The target was a lipocalin-like protein from an unclassified Dokdonia: MFLAAITFASCSSDDDNSFNIDESLIVGEWTITDFDYDVDTTTSFEGQSITASATAVGSNFDYNIIFNKDNTLVADGSYDVTLETTVAGQSVGTETTTVSNIETSGEWSIDGDQLTFSGFTTGDMNNNGFGDDVSKSTSTITILNENTLQIVSDFEDLEGSGSDLPDGAELSVTGSAVMTLSRVN

The starting design was a 63-residue minibinder: GEEDREFKIRLLELKVKELEEIIERMKSFDQGDGGGIVSVILYKILVFIYEALKKFLEELMEE

Co-folded model of the target and the binder:
């Protein structure tokens, strides 16, 4: 019974302590139930800095994603976004807006706990983006079961550039997004 | 002091210029051609920060 003692992953009660993603679970239709973005922008010059931050929280979701078995995807719908901006710790603006329906299609792949989206039909990141790292949307899967998909995305720094910026001026843009979806049955 | 206030104003003016440049590079996302949901929301966040910052800077300079 040498292999059976090592391979009895049939002990199903403790499967949730592992990041072994069952890719087949992602196939199907999912609807967004929540998202939360936090973004910090920091300007630095001559040893001084100032940060302006924003949060973006989703609501009134009507946005669905279908992951197909052939590694294609389609997405469509709308949602509201409530934005709040802070400058140096002081709130300076709040707004709610609607993101309109945009038909999106592409491809997906999973490698370990990383979900990658690529090959969008129109206006995707790789055609209008910030370089190679933003040409694909890559997120960490933190939940995937029969009912729930949750992904976390982190943003890389964006650099401001232009001929009229002083030498030594820097802009750092960092942030994270958490998105939660429920399976549509 | 007033010197600290003036330096903060100059830093804010620099941030507005930096954000304008990033937003210009990202403006194709606003044309409604699509993109990943993450990228579209990031663009809208940066535009919102930019607009709120301009308004805040105008109010600060009216003292």
């Amino acid at each position: 019974m040498f292999l059976a003692a090592i391979t009895f992953a049939s002990c199903s009660s403790d499967d949730d302590n592992s990041f072994n993603i069952d890719e087949s679970l992602i196939v199907g239709e999912w609807t967004i139930t929540d998202f939360d973005y936090d973004v910090d922008t920091t300007t630095s010059f001559e040893g001084q800095s100032i940060t302006a931050s924003a949060t973006a929280v989703g609501s009134n979701f009507d946005y669905n994603i279908i992951f197909n078995k052939d590694n294609t995807l389609v997405a469509d719908g709308s949602y509201d976004v409530t934005l709040e901006t802070t400058v140096a710790g002081q709130s300076v603006g709040t707004e709610t807006t609607t993101v309109s329906n945009i038909e999106t299609s592409g491809e997906w792949s999973i490698d370990g706990d990383q979900l990658t989206f690529s090959g969008f039909t129109t206006g995707d990141m790789n055609n209008n983006g910030f370089g190679d790292d933003v040409s694909k949307s890559t997120s960490t899967i933190t939940i995937l079961n029969e009912n729930t998909l949750q992904i976390v995305s982190d943003f890389e720094d964006l650099e401001g550039s232009g001929s009229d910026l002083p030498d030594g001026a820097e802009l750092s843009v960092t942030g994270s997004a958490v998105m939660t979806l429920s399976r549509v049955n | 002091g007033e010197e600290d206030r003036e330096f903060k104003i100059r830093l804010l003016e620099l941030k507005v210029k930096e954000l304008e440049e990033i937003i210009e590079r990202m403006k194709s996302f606003d044309q409604g051609d699509g993109g990943g949901i993450v990228s579209v929301i990031l663009y809208k966040i940066l535009v919102f920060i930019y607009e709120a910052l301009k308004k805040f800077l105008e109010e600060l300079m009216e003292e």

The binder had two helices joined by a loop. The first lay along the target's strands around T43 and I50 and reached loop residues such as F130 and L165. The second ran across the target's sheet, from F35, Y37 and Y79 out to L83 and V87. All structures and binding outcomes here were computed, not measured. Each variant was built on the best design so far, the incumbent, and compared with it.

The first variant was L11I/E21S/G35F/I45V. L11 had rested on the target's Q48, S49 and I50, and I45 on its Y37, V39, A56 and L83. E21 sat near the target's like-charged D164, while G35 grazed its T122. Predicted binding was worse than the incumbent's. S21 hydrogen-bonded to the target's S161 backbone and F35 found little to touch, but I11 lost Q48 and V45 kept only V39. The thinner packing may have been the cost.

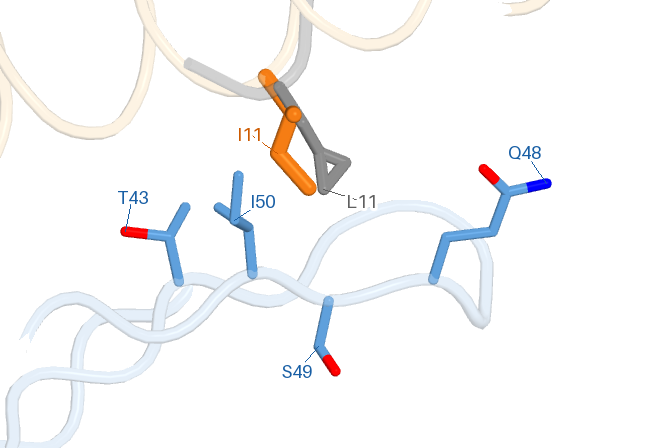
L11I beside target T43, Q48, S49 and I50, with the old side chain in gray, the new one in orange and the target's residues in blue. Here and below, any dashes link polar atoms that lie close in one sampled model; some don't hold up in repeat predictions, and the text doesn't count them.

Next came L14I/L19Y/G36K/L46Y. L14 had contacted the target's T43, F45, P166 and A169, whereas the other three hardly reached the target. With these mutations, predicted affinity slipped. Y19 hydrogen-bonded to target T41 and Y46 met F130 and L158, but I14 lost T43 and A169, and K36 found no steady partner. The binder also shifted, perhaps to accommodate the tyrosines, and shed contacts along both helices.

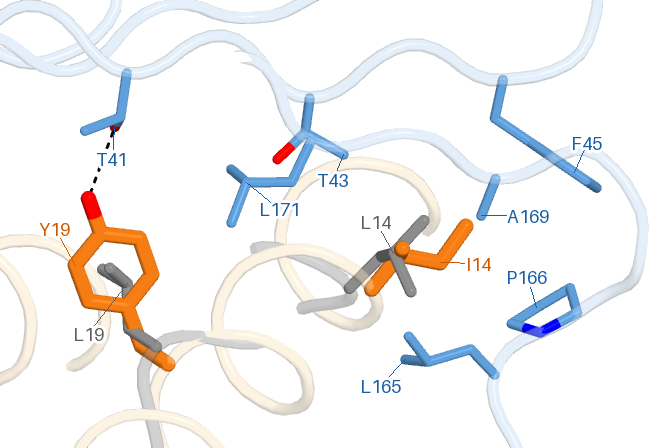
L14I and L19Y near target T41, T43, F45, P166 and A169.

In F7M/E21Q/I41V/E51K, F7 had leaned on target Q48, and I41 on the target's aromatic F35, Y37 and Y79. E21 was the acid near D164, and E51 had no lasting contact. This variant was predicted to bind more tightly and became the incumbent. M7 and V41 kept their predecessors' partners, Q21 brushed the D164 loop, and K51 stayed clear. Replacing two acids plausibly eased repulsion from this acidic target, though no single mutation can take the credit.

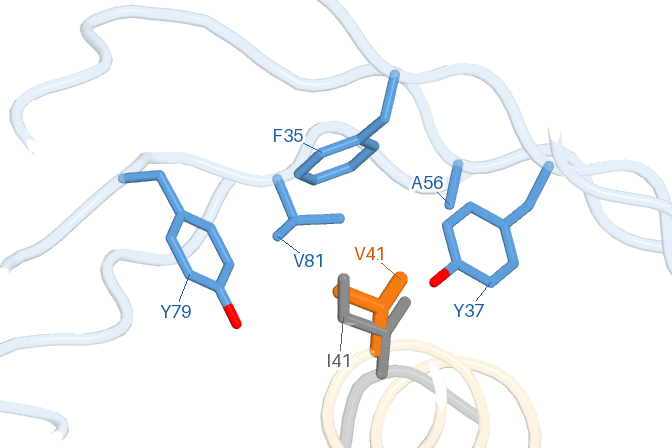
I41V among target F35, Y37 and Y79.

M26H replaced a methionine that sat against the target's F130. The computed result was far worse, and the binder had no reliable placement. That left no new contacts to inspect, but a polar ring may be a poor substitute for a flexible, greasy chain beside a phenylalanine.

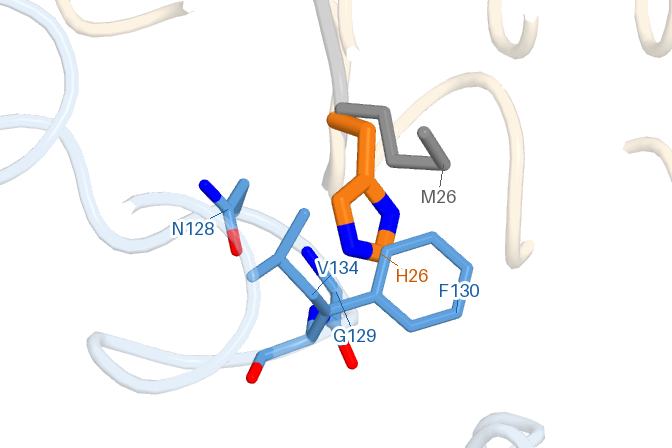
M26H laid onto the earlier design's pose, near target N128, G129, F130 and V134.

V41A shortened the side chain nestled among the target's F35, Y37 and Y79. Predicted affinity fell steeply, and the complex could not be modelled with confidence. Isoleucine and valine had both reached these rings, so alanine's lone methyl probably left too much space unfilled.

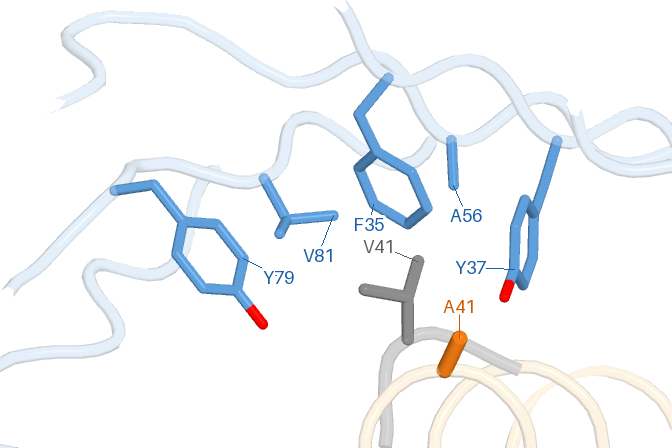
V41A with target F35, Y37 and Y79.

L53V altered a leucine that lay on the target's A52 and V87. The variant was expected to bind more tightly and took over as the incumbent. V53 itself only skimmed those residues, but its neighbors rearranged: binder I49 gained target S53, binder A52 gained V92, and binder F56 traded V92 for Q90. The smaller side chain may have let this end of the helix settle more comfortably.

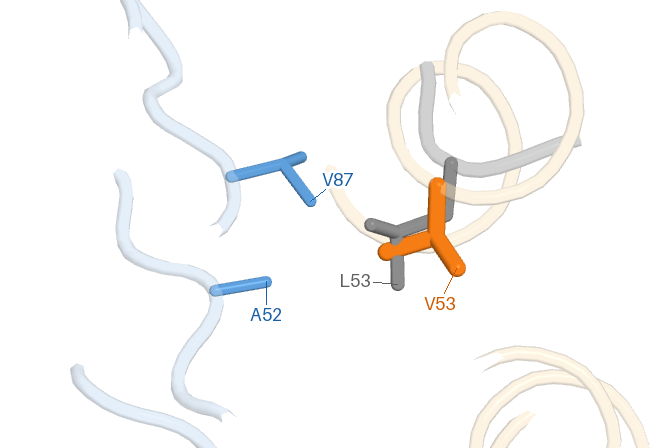
L53V beside target A52 and V87.

E18D/L19Y/F48Y/F56K touched both helices. E18 had hydrogen-bonded to target T43 and rested on L165 and L171, while L19 grazed T41. F48 had covered the target's L83, T85, G93, T94 and E95, and F56 its V87 and Q90. The prediction came out far worse. Y19, Y48 and K56 made hydrogen bonds to target T41, E95 and Q90, respectively, but D18 kept only L171, and Y48 lost T85, G93 and T94. The added hydrogen bonds apparently could not make up for the lost contacts.

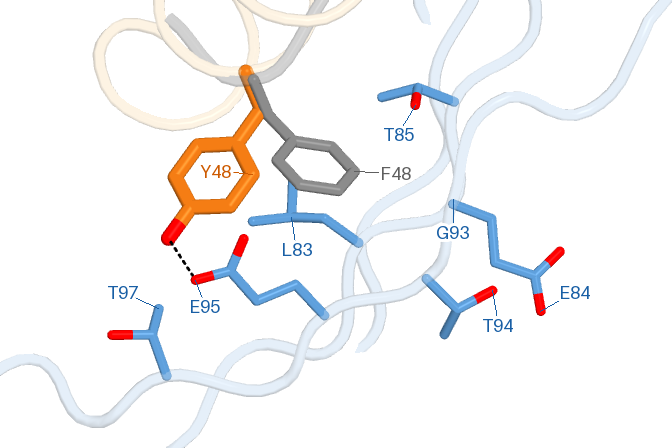
F48Y over target L83, T85, G93, T94 and E95.

K17R/E18L/F29L/F48L changed E18 and F48 again, along with K17, which touched target L165, and F29, which touched target M125. Modelled affinity dropped. R17 added a hydrogen bond to the target's D164 backbone, and L18 kept its packing without the bond to T43. L29 lost its partner and L48 held only L83, suggesting that leucine could not cover the surface the phenylalanines had.

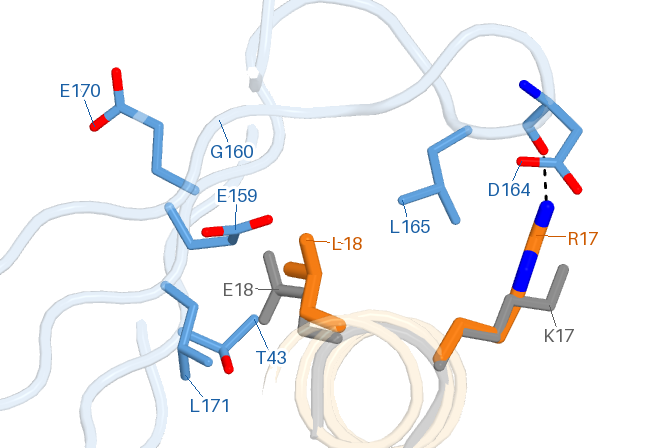
E18L and K17R near target T43, D164, L165 and L171.

D30E lengthened an acid that had no steady contact with the target. The variant was predicted to bind about as tightly as the incumbent, which stayed. E30 found no partner either, as might be expected from a conservative swap away from the interface.

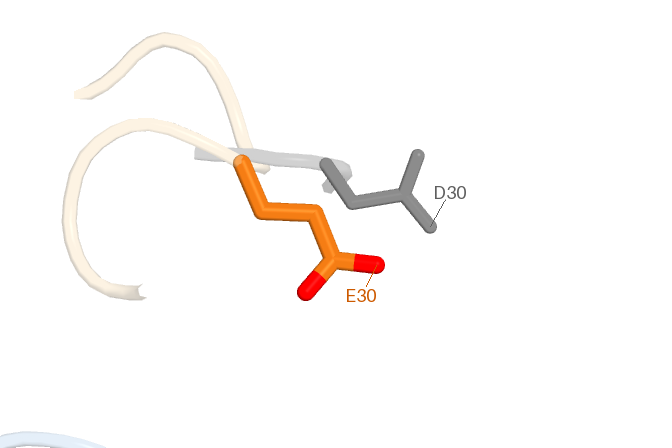
D30E, with no target residue close enough to be drawn.

G35Q put a side chain on a loop glycine whose backbone hydrogen-bonded to target T104. Predicted binding was equivalent, so the glycine was kept. Q35 lacked that bond and only brushed the target's N101, T104 and F120, so the bond was probably not essential.

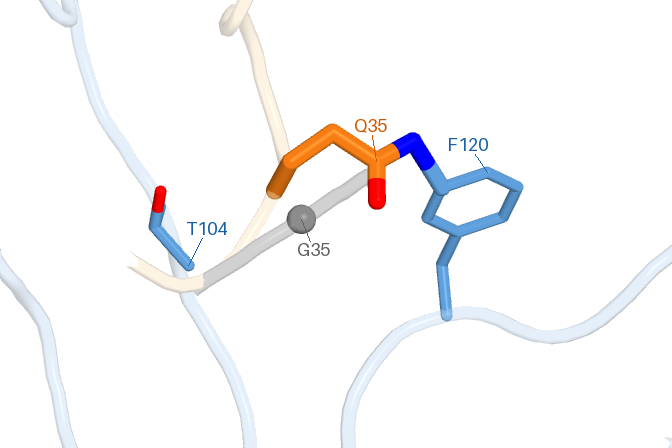
G35Q beside target T104 and F120.

K15H replaced a lysine that hydrogen-bonded to the target's T41 and T43 and the backbones of T41 and I50, while lying against T43, I50 and A52. Computed affinity was preserved, and the incumbent stood. H15 lost the bond to I50 but kept those to the threonines and packed along both strands. Hydrogen bonding and shape seemed to matter more here than a full positive charge.

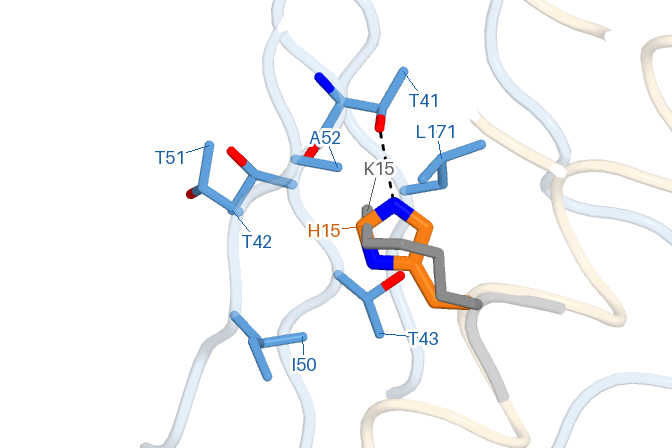
K15H among target T41, T42, T43, I50, T51 and A52.

E18W/R25Y/F48H/F56L revisited E18, by target T43, and the phenylalanines over the target's L83 and V87. It also changed R25, which rested on target N128. This variant was predicted to bind less tightly. W18 reached target T41, G160 and L171 through V173, and the binder shifted. Y25 made almost no contact, L56 lost Q90, and H48 gained a hydrogen bond to E95 but lost T85 and G93. Either the bulky tryptophan or the reduced packing elsewhere could have been responsible.

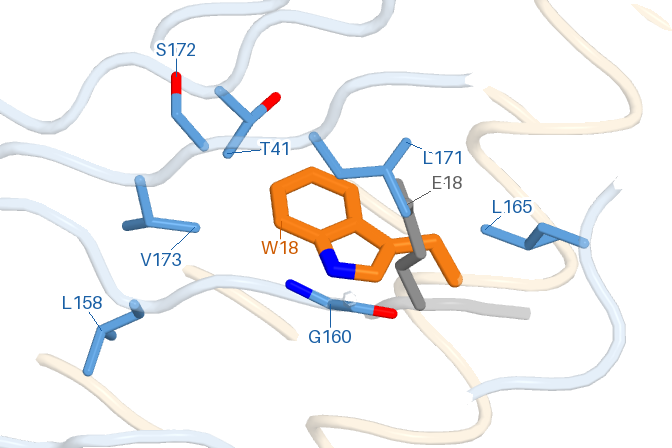
E18W near target T41, G160, L171, S172 and V173.

E18G removed the side chain that bonded to target T43 and lay on L165 and L171. The prediction was about level with the incumbent, which remained. G18 scarcely touched the leucines, while binder R10 picked up target F45 and binder L11 gained T43 and S44. Those gains may have compensated. Losing E18's contacts was therefore unlikely, by itself, to explain the earlier setbacks involving this position.

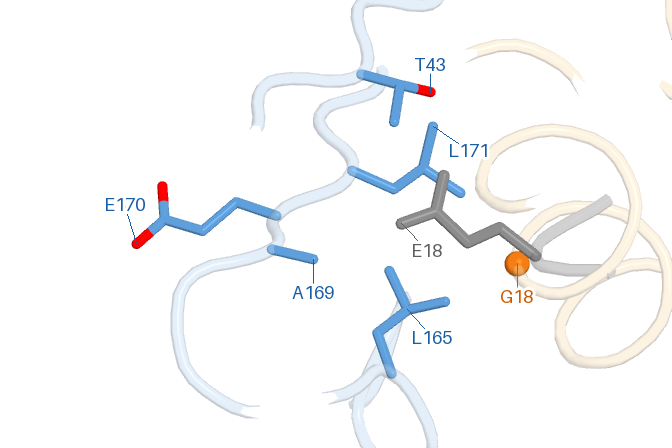
E18G with target T43, L165 and L171.

L11F/I37D/V41E/L46A changed four hydrophobic residues. L11 had lain on target Q48, S49 and I50, and L46 had grazed V39, T41 and V173. I37 had contacted the target's I32, F35, Y63, Y79 and M179, with binder V41 beside it in the same aromatic patch. Predicted affinity plunged, and no dependable pose emerged. Burying two carboxylates among nonpolar side chains is the likeliest cause, since they would give up water with no positive charge to pair with.

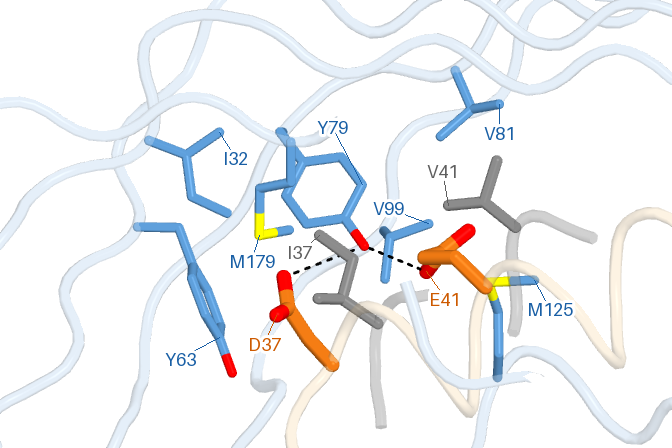
I37D and V41E near target I32, Y63, Y79 and M179.

M26L tried another side chain in place of the methionine on target F130. The variant was expected to bind far less tightly. L26 made no steady contact, and binder I37 and F48 lost target F35 and G93, respectively. Taken with the histidine result, this suggests that methionine's reach and flexibility mattered, and that being hydrophobic was not enough.

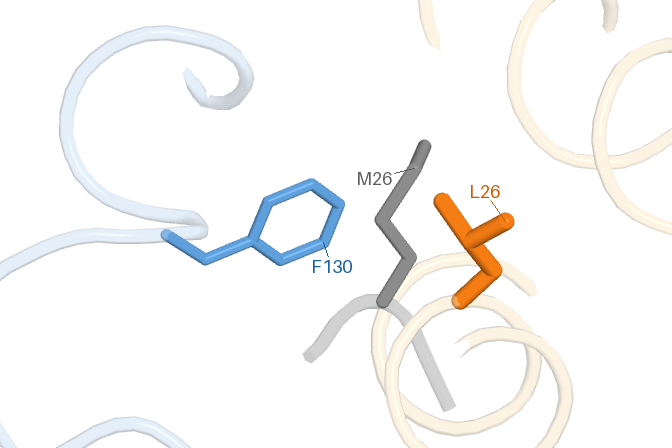
M26L beside target F130.

F48M changed only the ring spread over the target's L83, T85 and G93 through E95. The computed outcome was far worse, with no trustworthy placement of the binder. A broad, flat, nonpolar ring probably suits this stretch of sheet. That would fit the setbacks with tyrosine, leucine and histidine here, although those came with other mutations.

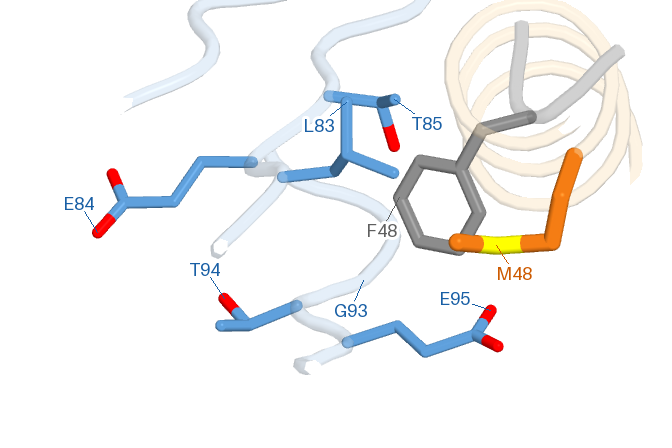
F48M laid onto the earlier design's pose, over target L83, T85, G93, T94 and E95.

The best design overall carried F7M/E21Q/I41V/E51K/L53V. It was predicted to bind far better than the start, with a confidently modelled interface: GEEDREMKIRLLELKVKELEQIIERMKSFDQGDGGGIVSVVLYKILVFIYKAVKKFLEELMEE

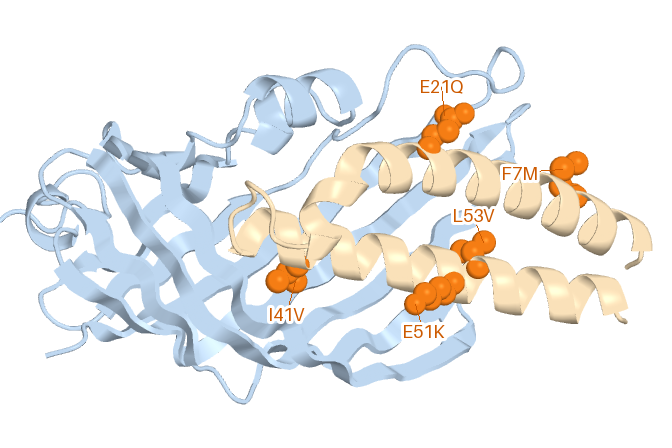
The whole final complex, with the target in pale blue, the binder in pale orange and the side chains that differ from the start as orange spheres.

Against this target, the predictions favor well-fitted nonpolar packing. The clearest preferences are for methionine at binder position 26 against target F130, a branched hydrophobe such as valine at 41 among target F35, Y37 and Y79, and phenylalanine at 48 across target L83 and T85. Binder I37 and I45 also appear worth keeping, though they were changed only in combinations. Valine is favored over leucine at 53, and fewer acids may help, particularly near target D164.

Binder position 15 accepts lysine or histidine for hydrogen bonding to target T41 and T43, while 18, 30 and 35 each tolerated a lone substitution. The predictions argue against putting charge into the aromatic patch, shrinking position 41 to alanine, replacing M26 or F48, and trading broad packing for extra hydrogen bonds.